Tuning an antibody against a ribonuclease P protein

The starting design is an antibody Fv modelled against the protein component of ribonuclease P from the Patescibacteria group. All structures and outcomes here are model predictions, so experiments might show different effects on binding.

Target: MLPRVNRLNKQKDFEAVFSRGKLKQDSFLLVRGLPNTYEFSRFGFIVSTRVSKKAVARNRLRRQMSEIIRINLKRIKKGFDIVLAARAKLVGVSYKEMEDVLLGLLKNMNIYV

Starting design: VH: QVQLVQSGAEVKKPGASVKVSCKASGYSISDSGISWVRQAPGQGLEWMGVIRPGNIGVYAQKLQGRVTMTTDTSTSTAYMELRSLRSDDTAVYYCARSTDNGFAVWGQGTTVTVSS VL: DIQMTQSPSSLSASVGDRVTITCRASEDVDDRLSWYQQKPGKAPKLLIYAADKLETGVPSRFSGSGSGTDFTLTISSLQPEDFATYYCQQLEGLMTFGQGTKLEIK

Predicted starting complex, target first:
């Protein structure tokens, strides 16, 4: 489970990332990142009903993305608020494929080493 | 032991720019950010912004567009540049090691005077 | 930005007094609040971090309390070296300072 300090919780913080964050995306995933003032990065995960109408499937995707982040947290730069939004094509990809896409986008943002 | 040593006092005219340096020793400048704080004569402390590893700056809204903060990791030095100076920019400028547990280490301060 | 309002702006007290200074945030800052002491011509000195944690080397007569929006710095028995200006600072957002409280000898 992702540590509490690494969770993006407040509505206004999501809005700031969406309005001012640097965007990277592909056909599977959209990532926005915005510098923060903390010594840690915070993560938000969005899976809308347009991705899947099944709540169980949406919650599974959120948990999978969160777990990929948790495992790789030491290799992600500190001091960013990051929102990861699933796209419909992410449904049905393997965990390994999801990991490759997610970490690849973070690397393209210059926040994964 | 952690120290921050700042560049010397500056006198500038309105419209000019000033660049203050802050050399860190006893810690890696890549491990935490440097905040800049100023204090006008007889006034309180004003946080200006922070420069984080990777040359990522976050600035106070009031100063957005006029301030740039950078680091040079090869010399372990942070810089704060304030442009389009006005007389109300006259202040002592401090750098401080910026952590989530507050600012325990401060530079000695750099006096910047802006006068015609 | 999160506004920080200190009370009082100035205070006169005697050695041995118990002194209380308050700080109010315009928004919830959780426990991300620090207190500083500043003497004329000197850089600020960190006293309290995370609302209630005493910085190393700071005398135990200093204590902090509060969370959310309302915070208090207390000096339990005022000493001659405690006459200074005190600032709170929130670290939840753009790291703003309170306007300061000047503590003077009565």
């Amino acid at each position: 489970m992702l540590p509490r300090v690494n969770r993006l919780n407040k509505q206004k913080d999501f809005e700031a990332v969406f309005s001012r964050g640097k965007l990277k995306q592909d056909s599977f995933l959209l990532v926005r990142g915005l510098p923060n003032t903390y010594e840690f990065s915070r993560f938000g995960f969005i899976v809308s009903t347009r991705v899947s109408k099944k709540a169980v499937a949406r919650n599974r995707l959120r948990r999978q993305m969160s777990e990929i982040i948790r495992i790789n947290l030491k290799r992600i730069k500190k001091g960013f608020d990051i929102v990861l939004a699933a796209r419909a094509k992410l449904v049905g990809v393997s965990y390994k494929e999801m990991e490759d896409v997610l970490l690849g986008l973070l690397k393209n943002m210059n926040i994964y080493v | 032991q952690v120290q921050l040593v700042q560049s010397g006092a500056e006198v500038k005219k309105p419209g000019a720019s000033v660049k203050v340096s802050c050399k860190a020793s006893g810690y890696s400048i890549s491990d935490s950010g440097i905040s800049w704080v100023r204090q006008a004569p007889g006034q309180g402390l004003e946080w200006m912004g922070v420069i984080r590893p990777g040359n990522i700056g976050v600035y106070a809204q009031k100063l957005q567009g006029r301030v740039t903060m950078t680091t040079d990791t090869s010399t372990s030095t942070a810089y704060m540049e304030l442009r389009s100076l006005r007389s109300d920019d006259t202040a002592v400028y401090y750098c401080a090691r910026s952590t989530d547990n507050g600012f325990a280490v401060w530079g000695q301060g750099t006096t910047v005077t802006v006068s015609s | 930005d999160i506004q920080m309002t200190q009370s009082p702006s100035s205070l006169s007290a005697s050695v041995g007094d118990r002194v209380t200074i308050t700080c109010r945030a315009s928004e919830d800052v959780d426990d991300r609040l620090s207190w500083y002491q500043q003497k004329p011509g000197k850089a600020p000195k960190l006293l309290i971090y995370a609302a209630d944690k005493l910085e190393t080397g700071v005398p135990s007569r200093f204590s902090g309390s509060g969370s959310g929006t309302d915070f208090t710095l207390t000096i339990s028995s005022l000493q001659p070296e405690d006459f200074a200006t005190y600032y709170c600072q929130q670290l939840e957002g753009l790291m703003t300072f309170g306007q300061g409280t000047k503590l003077e000898i009565k």

Antibody residues are marked HC (heavy chain) or LC (light chain) and numbered sequentially along each chain. Unmarked residues belong to the target.

The antibody sits mainly on the stretch from Pro35 to Phe40. HC Trp47, HC Val58 and LC Met95 rest against Thr37, while HC Asp100 and LC Arg32 flank Tyr38 and Phe40. Nearby, LC Glu27 and LC Glu92 form salt bridges with Lys12 and Lys10. Each round is compared with the baseline, the best design up to that point.

Problem: LC Leu91, in CDR-L3, only grazes Tyr38. What happens when round 1 changes leucine 91 to tyrosine?

Solution: The variant ranks lower and has no reliable pose. The larger ring may not fit, but there are no contacts to confirm this.

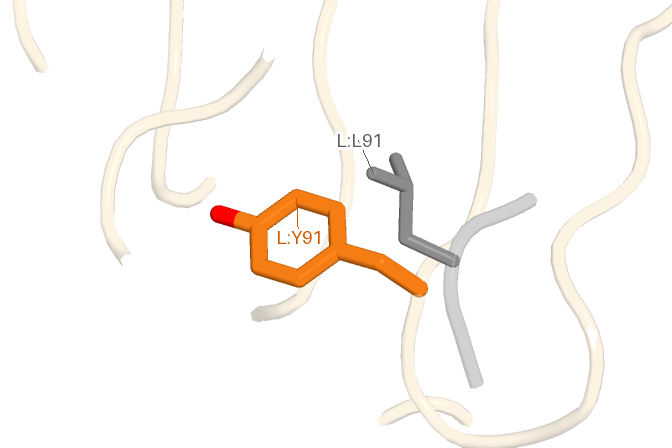
LC leucine 91 to tyrosine, with no target residue near enough to draw; close-ups show old side chains in gray, new ones in orange and target residues in blue. These views use one predicted model apiece and draw its polar contacts as dashes; the text goes by what most predictions agree on, which may be fewer bonds.

Problem: HC Arg52, in CDR-H2, hydrogen-bonds to the Tyr38 backbone, as does LC Glu92, which also pairs with Lys10. How does round 2 fare with HC arginine 52 to tryptophan and LC glutamate 92 to leucine?

Solution: The pair comes out behind in the prediction, with no dependable placement. Both mutations replace charged groups with hydrophobic ones, and either could be responsible.

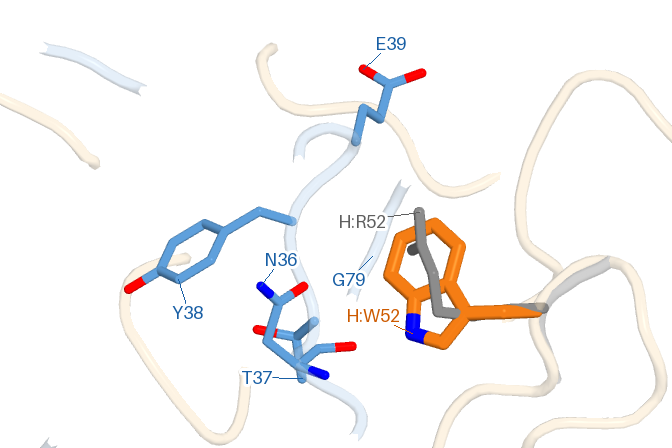
HC arginine 52 to tryptophan, overlaid on the earlier pose beside Asn36, Tyr38 and Gly79.

Problem: HC Arg52 donates a hydrogen bond to the Tyr38 backbone. What follows from arginine 52 to phenylalanine in round 3?

Solution: The mutation is computed to be unfavorable, and the pose is uncertain. A rigid ring with no hydrogen-bond donor probably suits this polar spot poorly.

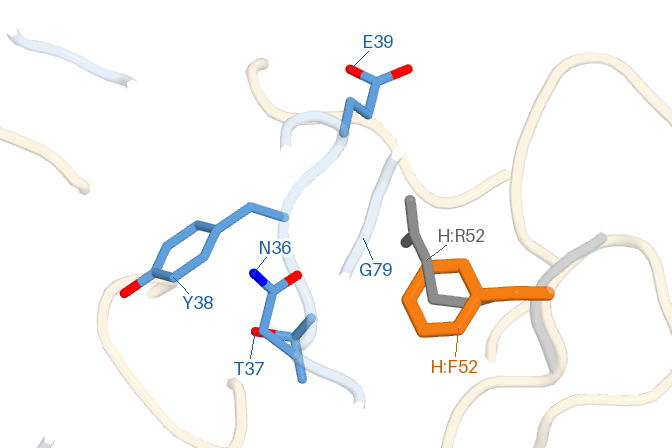
HC arginine 52 to phenylalanine, overlaid on the earlier pose beside Asn36, Tyr38 and Gly79.

Problem: HC Arg52 bonds to the Tyr38 backbone, and LC Met95 lies against Thr37. What does round 4 yield with HC arginine 52 to lysine and LC methionine 95 to asparagine?

Solution: The design ranks higher and becomes the baseline. HC Lys52 hydrogen-bonds to the backbones of Asn36 and Gly79, while LC Asn95 just brushes Thr37. Lysine's flexible amine suits backbone carbonyls, but neither mutation can be credited separately.

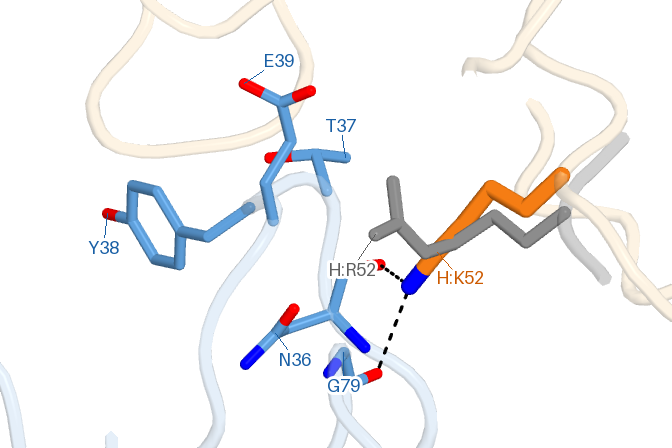
HC arginine 52 to lysine, with Asn36, Tyr38 and Gly79.

Problem: HC Ser98, in CDR-H3, has no consistent contact with the target. What does serine 98 to asparagine do in round 5?

Solution: It is computed to be favorable and is kept. HC Asn98 lightly touches Thr37 and Glu39. The longer amide may bring polar groups within reach, although such faint contacts explain little.

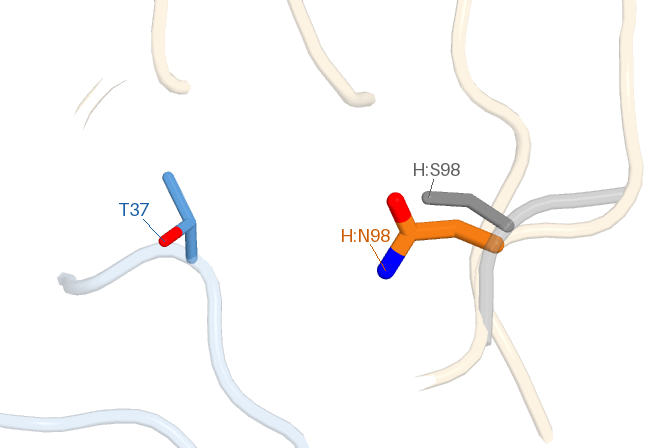
HC serine 98 to asparagine, with Thr37.

Problem: HC Asp100 lies against Tyr38, Glu39 and Phe40 and hydrogen-bonds with Glu39, whose negative charge is close to its own. How does aspartate 100 to asparagine fare in round 6?

Solution: It comes out behind in the prediction. HC Asn100 still bonds to the Glu39 backbone, and LC Glu92 gains a salt bridge with Arg42. However, the Tyr38 packing and the bond from position 100's own backbone disappear, which may outweigh any relief from repulsion.

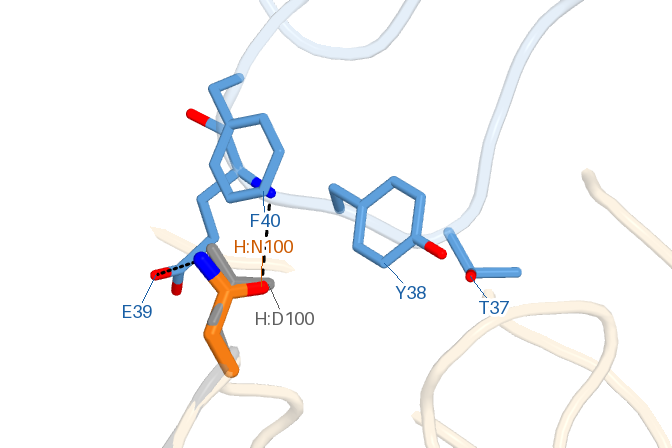
HC aspartate 100 to asparagine, with Tyr38, Glu39 and Phe40.

Problem: The backbone of LC Gly93, in CDR-L3, hydrogen-bonds to Thr37. What comes of glycine 93 to serine in round 7?

Solution: The variant ranks lower. LC Ser93 loses the bond and only skims Thr37 and Tyr38. Glycine probably permits a close approach or backbone shape that a side chain hinders.

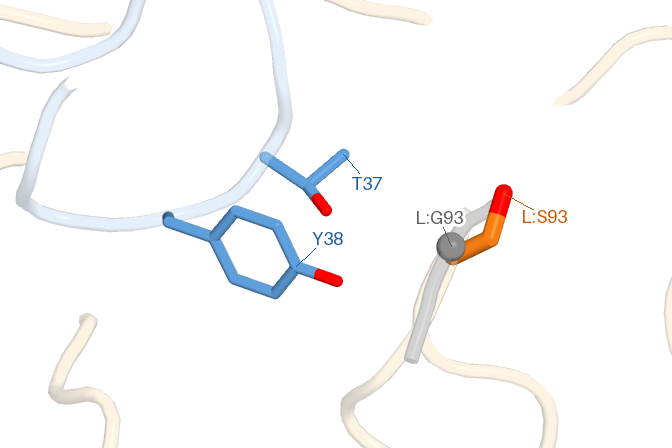
LC glycine 93 to serine, with Thr37 and Tyr38.

Problem: Round 8 also starts with the LC Gly93 backbone bonded to Thr37. What is the effect of glycine 93 to aspartate?

Solution: The mutation is computed to be unfavorable. LC Asp93 barely reaches Thr37, and although HC Asn98 gains a hydrogen bond to Glu39, HC Asp100 loses one. As with serine, the side chain seems to disturb the backbone fit.

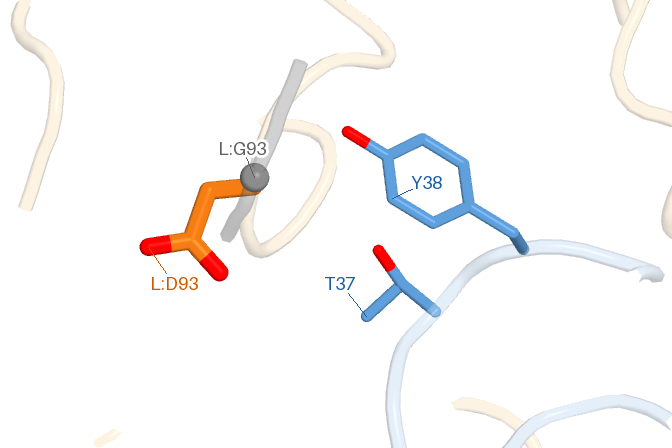
LC glycine 93 to aspartate, with Thr37 and Tyr38.

Problem: LC Asn95 makes only glancing contact with Thr37. Where does asparagine 95 to tyrosine place in round 9?

Solution: It comes out far behind in the prediction, without a trustworthy pose. Methionine and asparagine both allow docking, so the broad ring may crowd the space around Thr37.

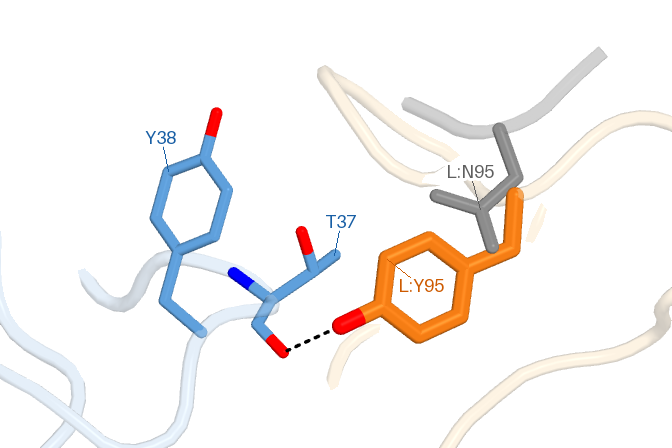
LC asparagine 95 to tyrosine, with Thr37 and Tyr38.

Problem: HC Ser32, in CDR-H1, makes no lasting target contact. What happens with serine 32 to asparagine in round 10?

Solution: The design ranks higher and is the new baseline. HC Asn32 settles against Glu39, the backbones of HC Asp31 and HC Gly33 bond to Lys78 and Glu39, and HC Val50 meets Thr37. HC Lys52 lets go of Gly79, and HC Asp100 loses its own backbone's bond to Glu39. The benefit probably comes from drawing CDR-H1 into the interface.

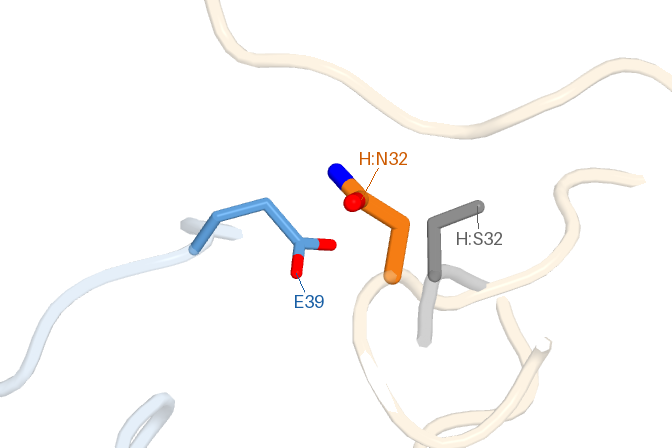
HC serine 32 to asparagine, with Glu39.

Problem: LC Glu92 pairs with Lys10 but also sits near the like charge of Asp13. How does glutamate 92 to tryptophan do in round 11?

Solution: It is computed to be strongly unfavorable, and no reliable pose emerges. Losing the salt bridge and adding bulk are both plausible causes, consistent with the leucine in round 2.

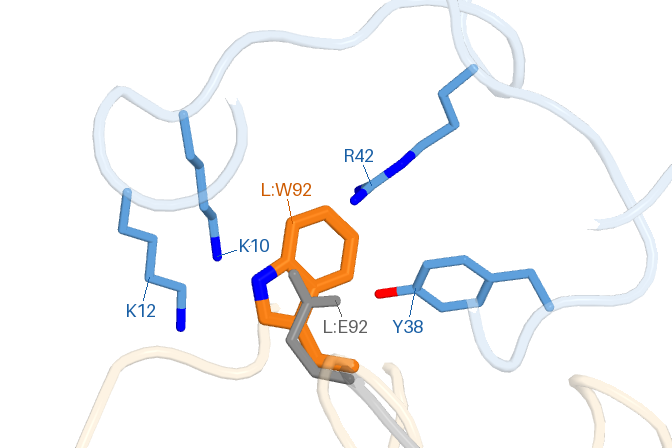
LC glutamate 92 to tryptophan, overlaid on the earlier pose beside Lys10, Lys12, Tyr38 and Arg42.

Problem: LC Glu27, in CDR-L1, forms a salt bridge with Lys12 on a target helix. What does glutamate 27 to tryptophan bring in round 12?

Solution: The variant ranks far lower and cannot be placed with confidence. Tryptophan offers lysine no opposite charge, which suggests that this pairing helps anchor the light chain.

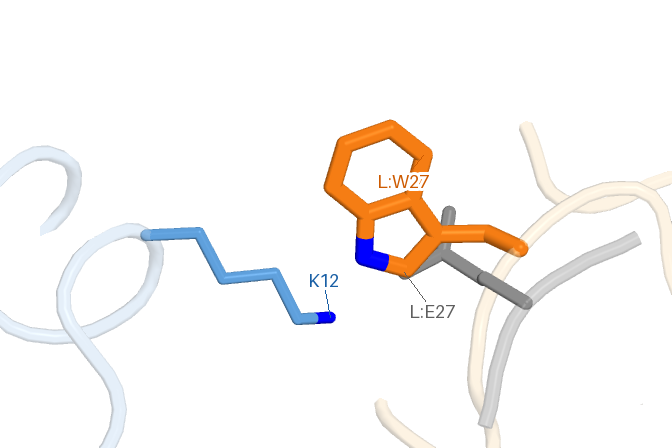
LC glutamate 27 to tryptophan, with Lys12.

Problem: HC Asp100 contacts Tyr38, Glu39 and Phe40, and the LC Gly93 backbone now bonds to both Thr37 and Tyr38. What if round 13 combines HC aspartate 100 to asparagine with LC glycine 93 to aspartate?

Solution: The combination comes out behind in the prediction. HC Asn100 leaves Tyr38, and LC Asp93 loses both bonds. HC Lys52 regains contact with Gly79 and the LC Glu92 backbone bonds to Tyr38, but these apparently fail to offset two mutations that each ranked lower alone.

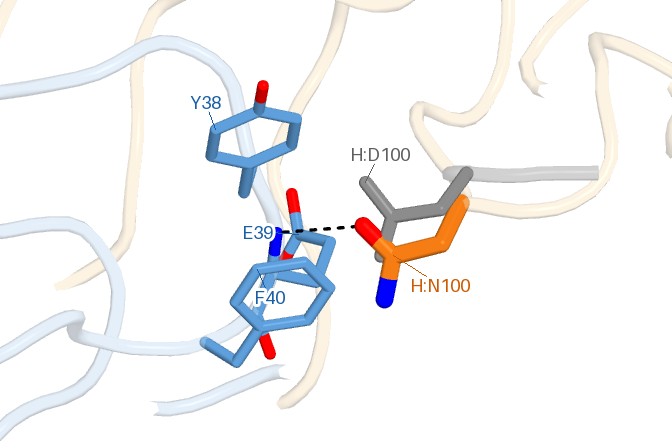
HC aspartate 100 to asparagine, with Tyr38, Glu39 and Phe40.

Problem: HC Lys52 now bonds to the backbones of Asn36 and Tyr38, and the LC Asp28 backbone bonds to Lys10. How does round 14 turn out with HC lysine 52 to asparagine and LC aspartate 28 to asparagine?

Solution: The pair ranks lower. HC Asn52 keeps only the Asn36 bond, while LC Asn28 still holds Lys10. Hydrogen bonds to Glu39 shift from HC Gly33 and HC Asn98 to HC Asn32 and HC Asp100. Shorter reach at position 52 may matter, though either lost charge could too.

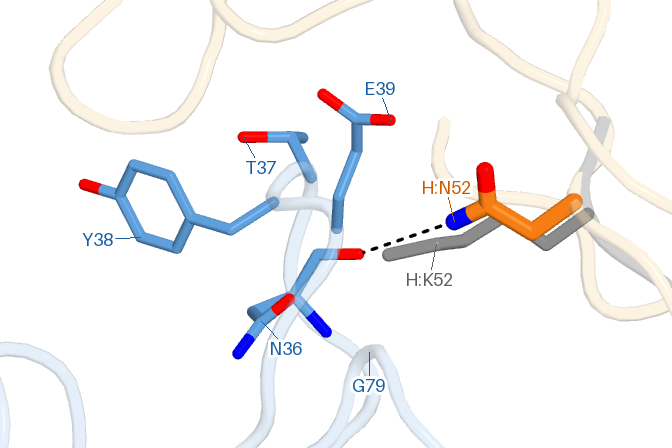
HC lysine 52 to asparagine, with Asn36, Tyr38 and Glu39.

Problem: HC Lys52 donates hydrogen bonds to the Asn36 and Tyr38 backbones. What does lysine 52 to arginine do in round 15?

Solution: It comes out ahead in the prediction and is kept. HC Arg52 forms a salt bridge with Glu39 and lies against Lys78 despite their like charges. HC Asn55 gains contact with Phe80, while HC Ile56 leaves Pro35 and LC Asp28 releases Lys10. The starting arginine lacked this bridge, so the intervening mutations may have changed what it can reach.

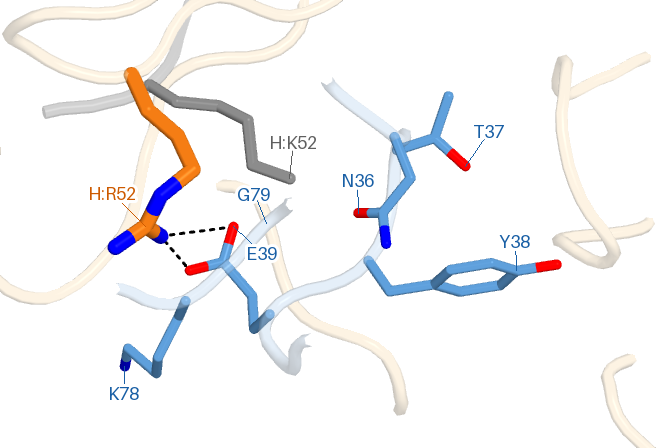
HC lysine 52 to arginine, with Tyr38, Glu39 and Lys78.

This design is the best overall and ranks far higher than the start, with a moderately confident predicted interface. With HC Arg52 restored, it differs by HC serine 32 to asparagine, HC serine 98 to asparagine and LC methionine 95 to asparagine.

Final design: VH: QVQLVQSGAEVKKPGASVKVSCKASGYSISDNGISWVRQAPGQGLEWMGVIRPGNIGVYAQKLQGRVTMTTDTSTSTAYMELRSLRSDDTAVYYCARNTDNGFAVWGQGTTVTVSS VL: DIQMTQSPSSLSASVGDRVTITCRASEDVDDRLSWYQQKPGKAPKLLIYAADKLETGVPSRFSGSGSGTDFTLTISSLQPEDFATYYCQQLEGLNTFGQGTKLEIK

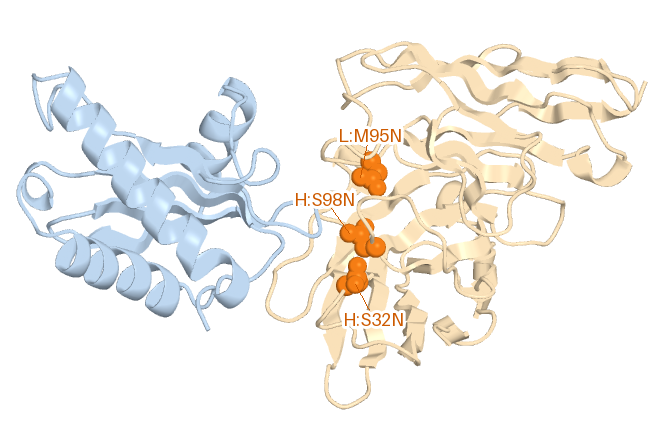
The whole final complex, with the target in pale blue, the antibody in pale orange and side chains that differ from the start as orange spheres.

For this target, the predictions favor polar partners around Glu39: asparagine at HC 32 and HC 98, and a long, positive side chain at HC 52, preferably arginine in the final setting. They favor aspartate at HC 100 beside Tyr38 and Phe40, glycine at LC 93 for backbone bonding, and glutamates at LC 27 and LC 92 facing Lys12 and Lys10. HC Trp47, HC Val50 and HC Val58 supply hydrophobic packing around Thr37, though none was varied. They argue against neutralizing HC Asp100, adding a side chain at LC 93, or placing aromatic rings at HC 52 or LC 27, 91, 92 and 95.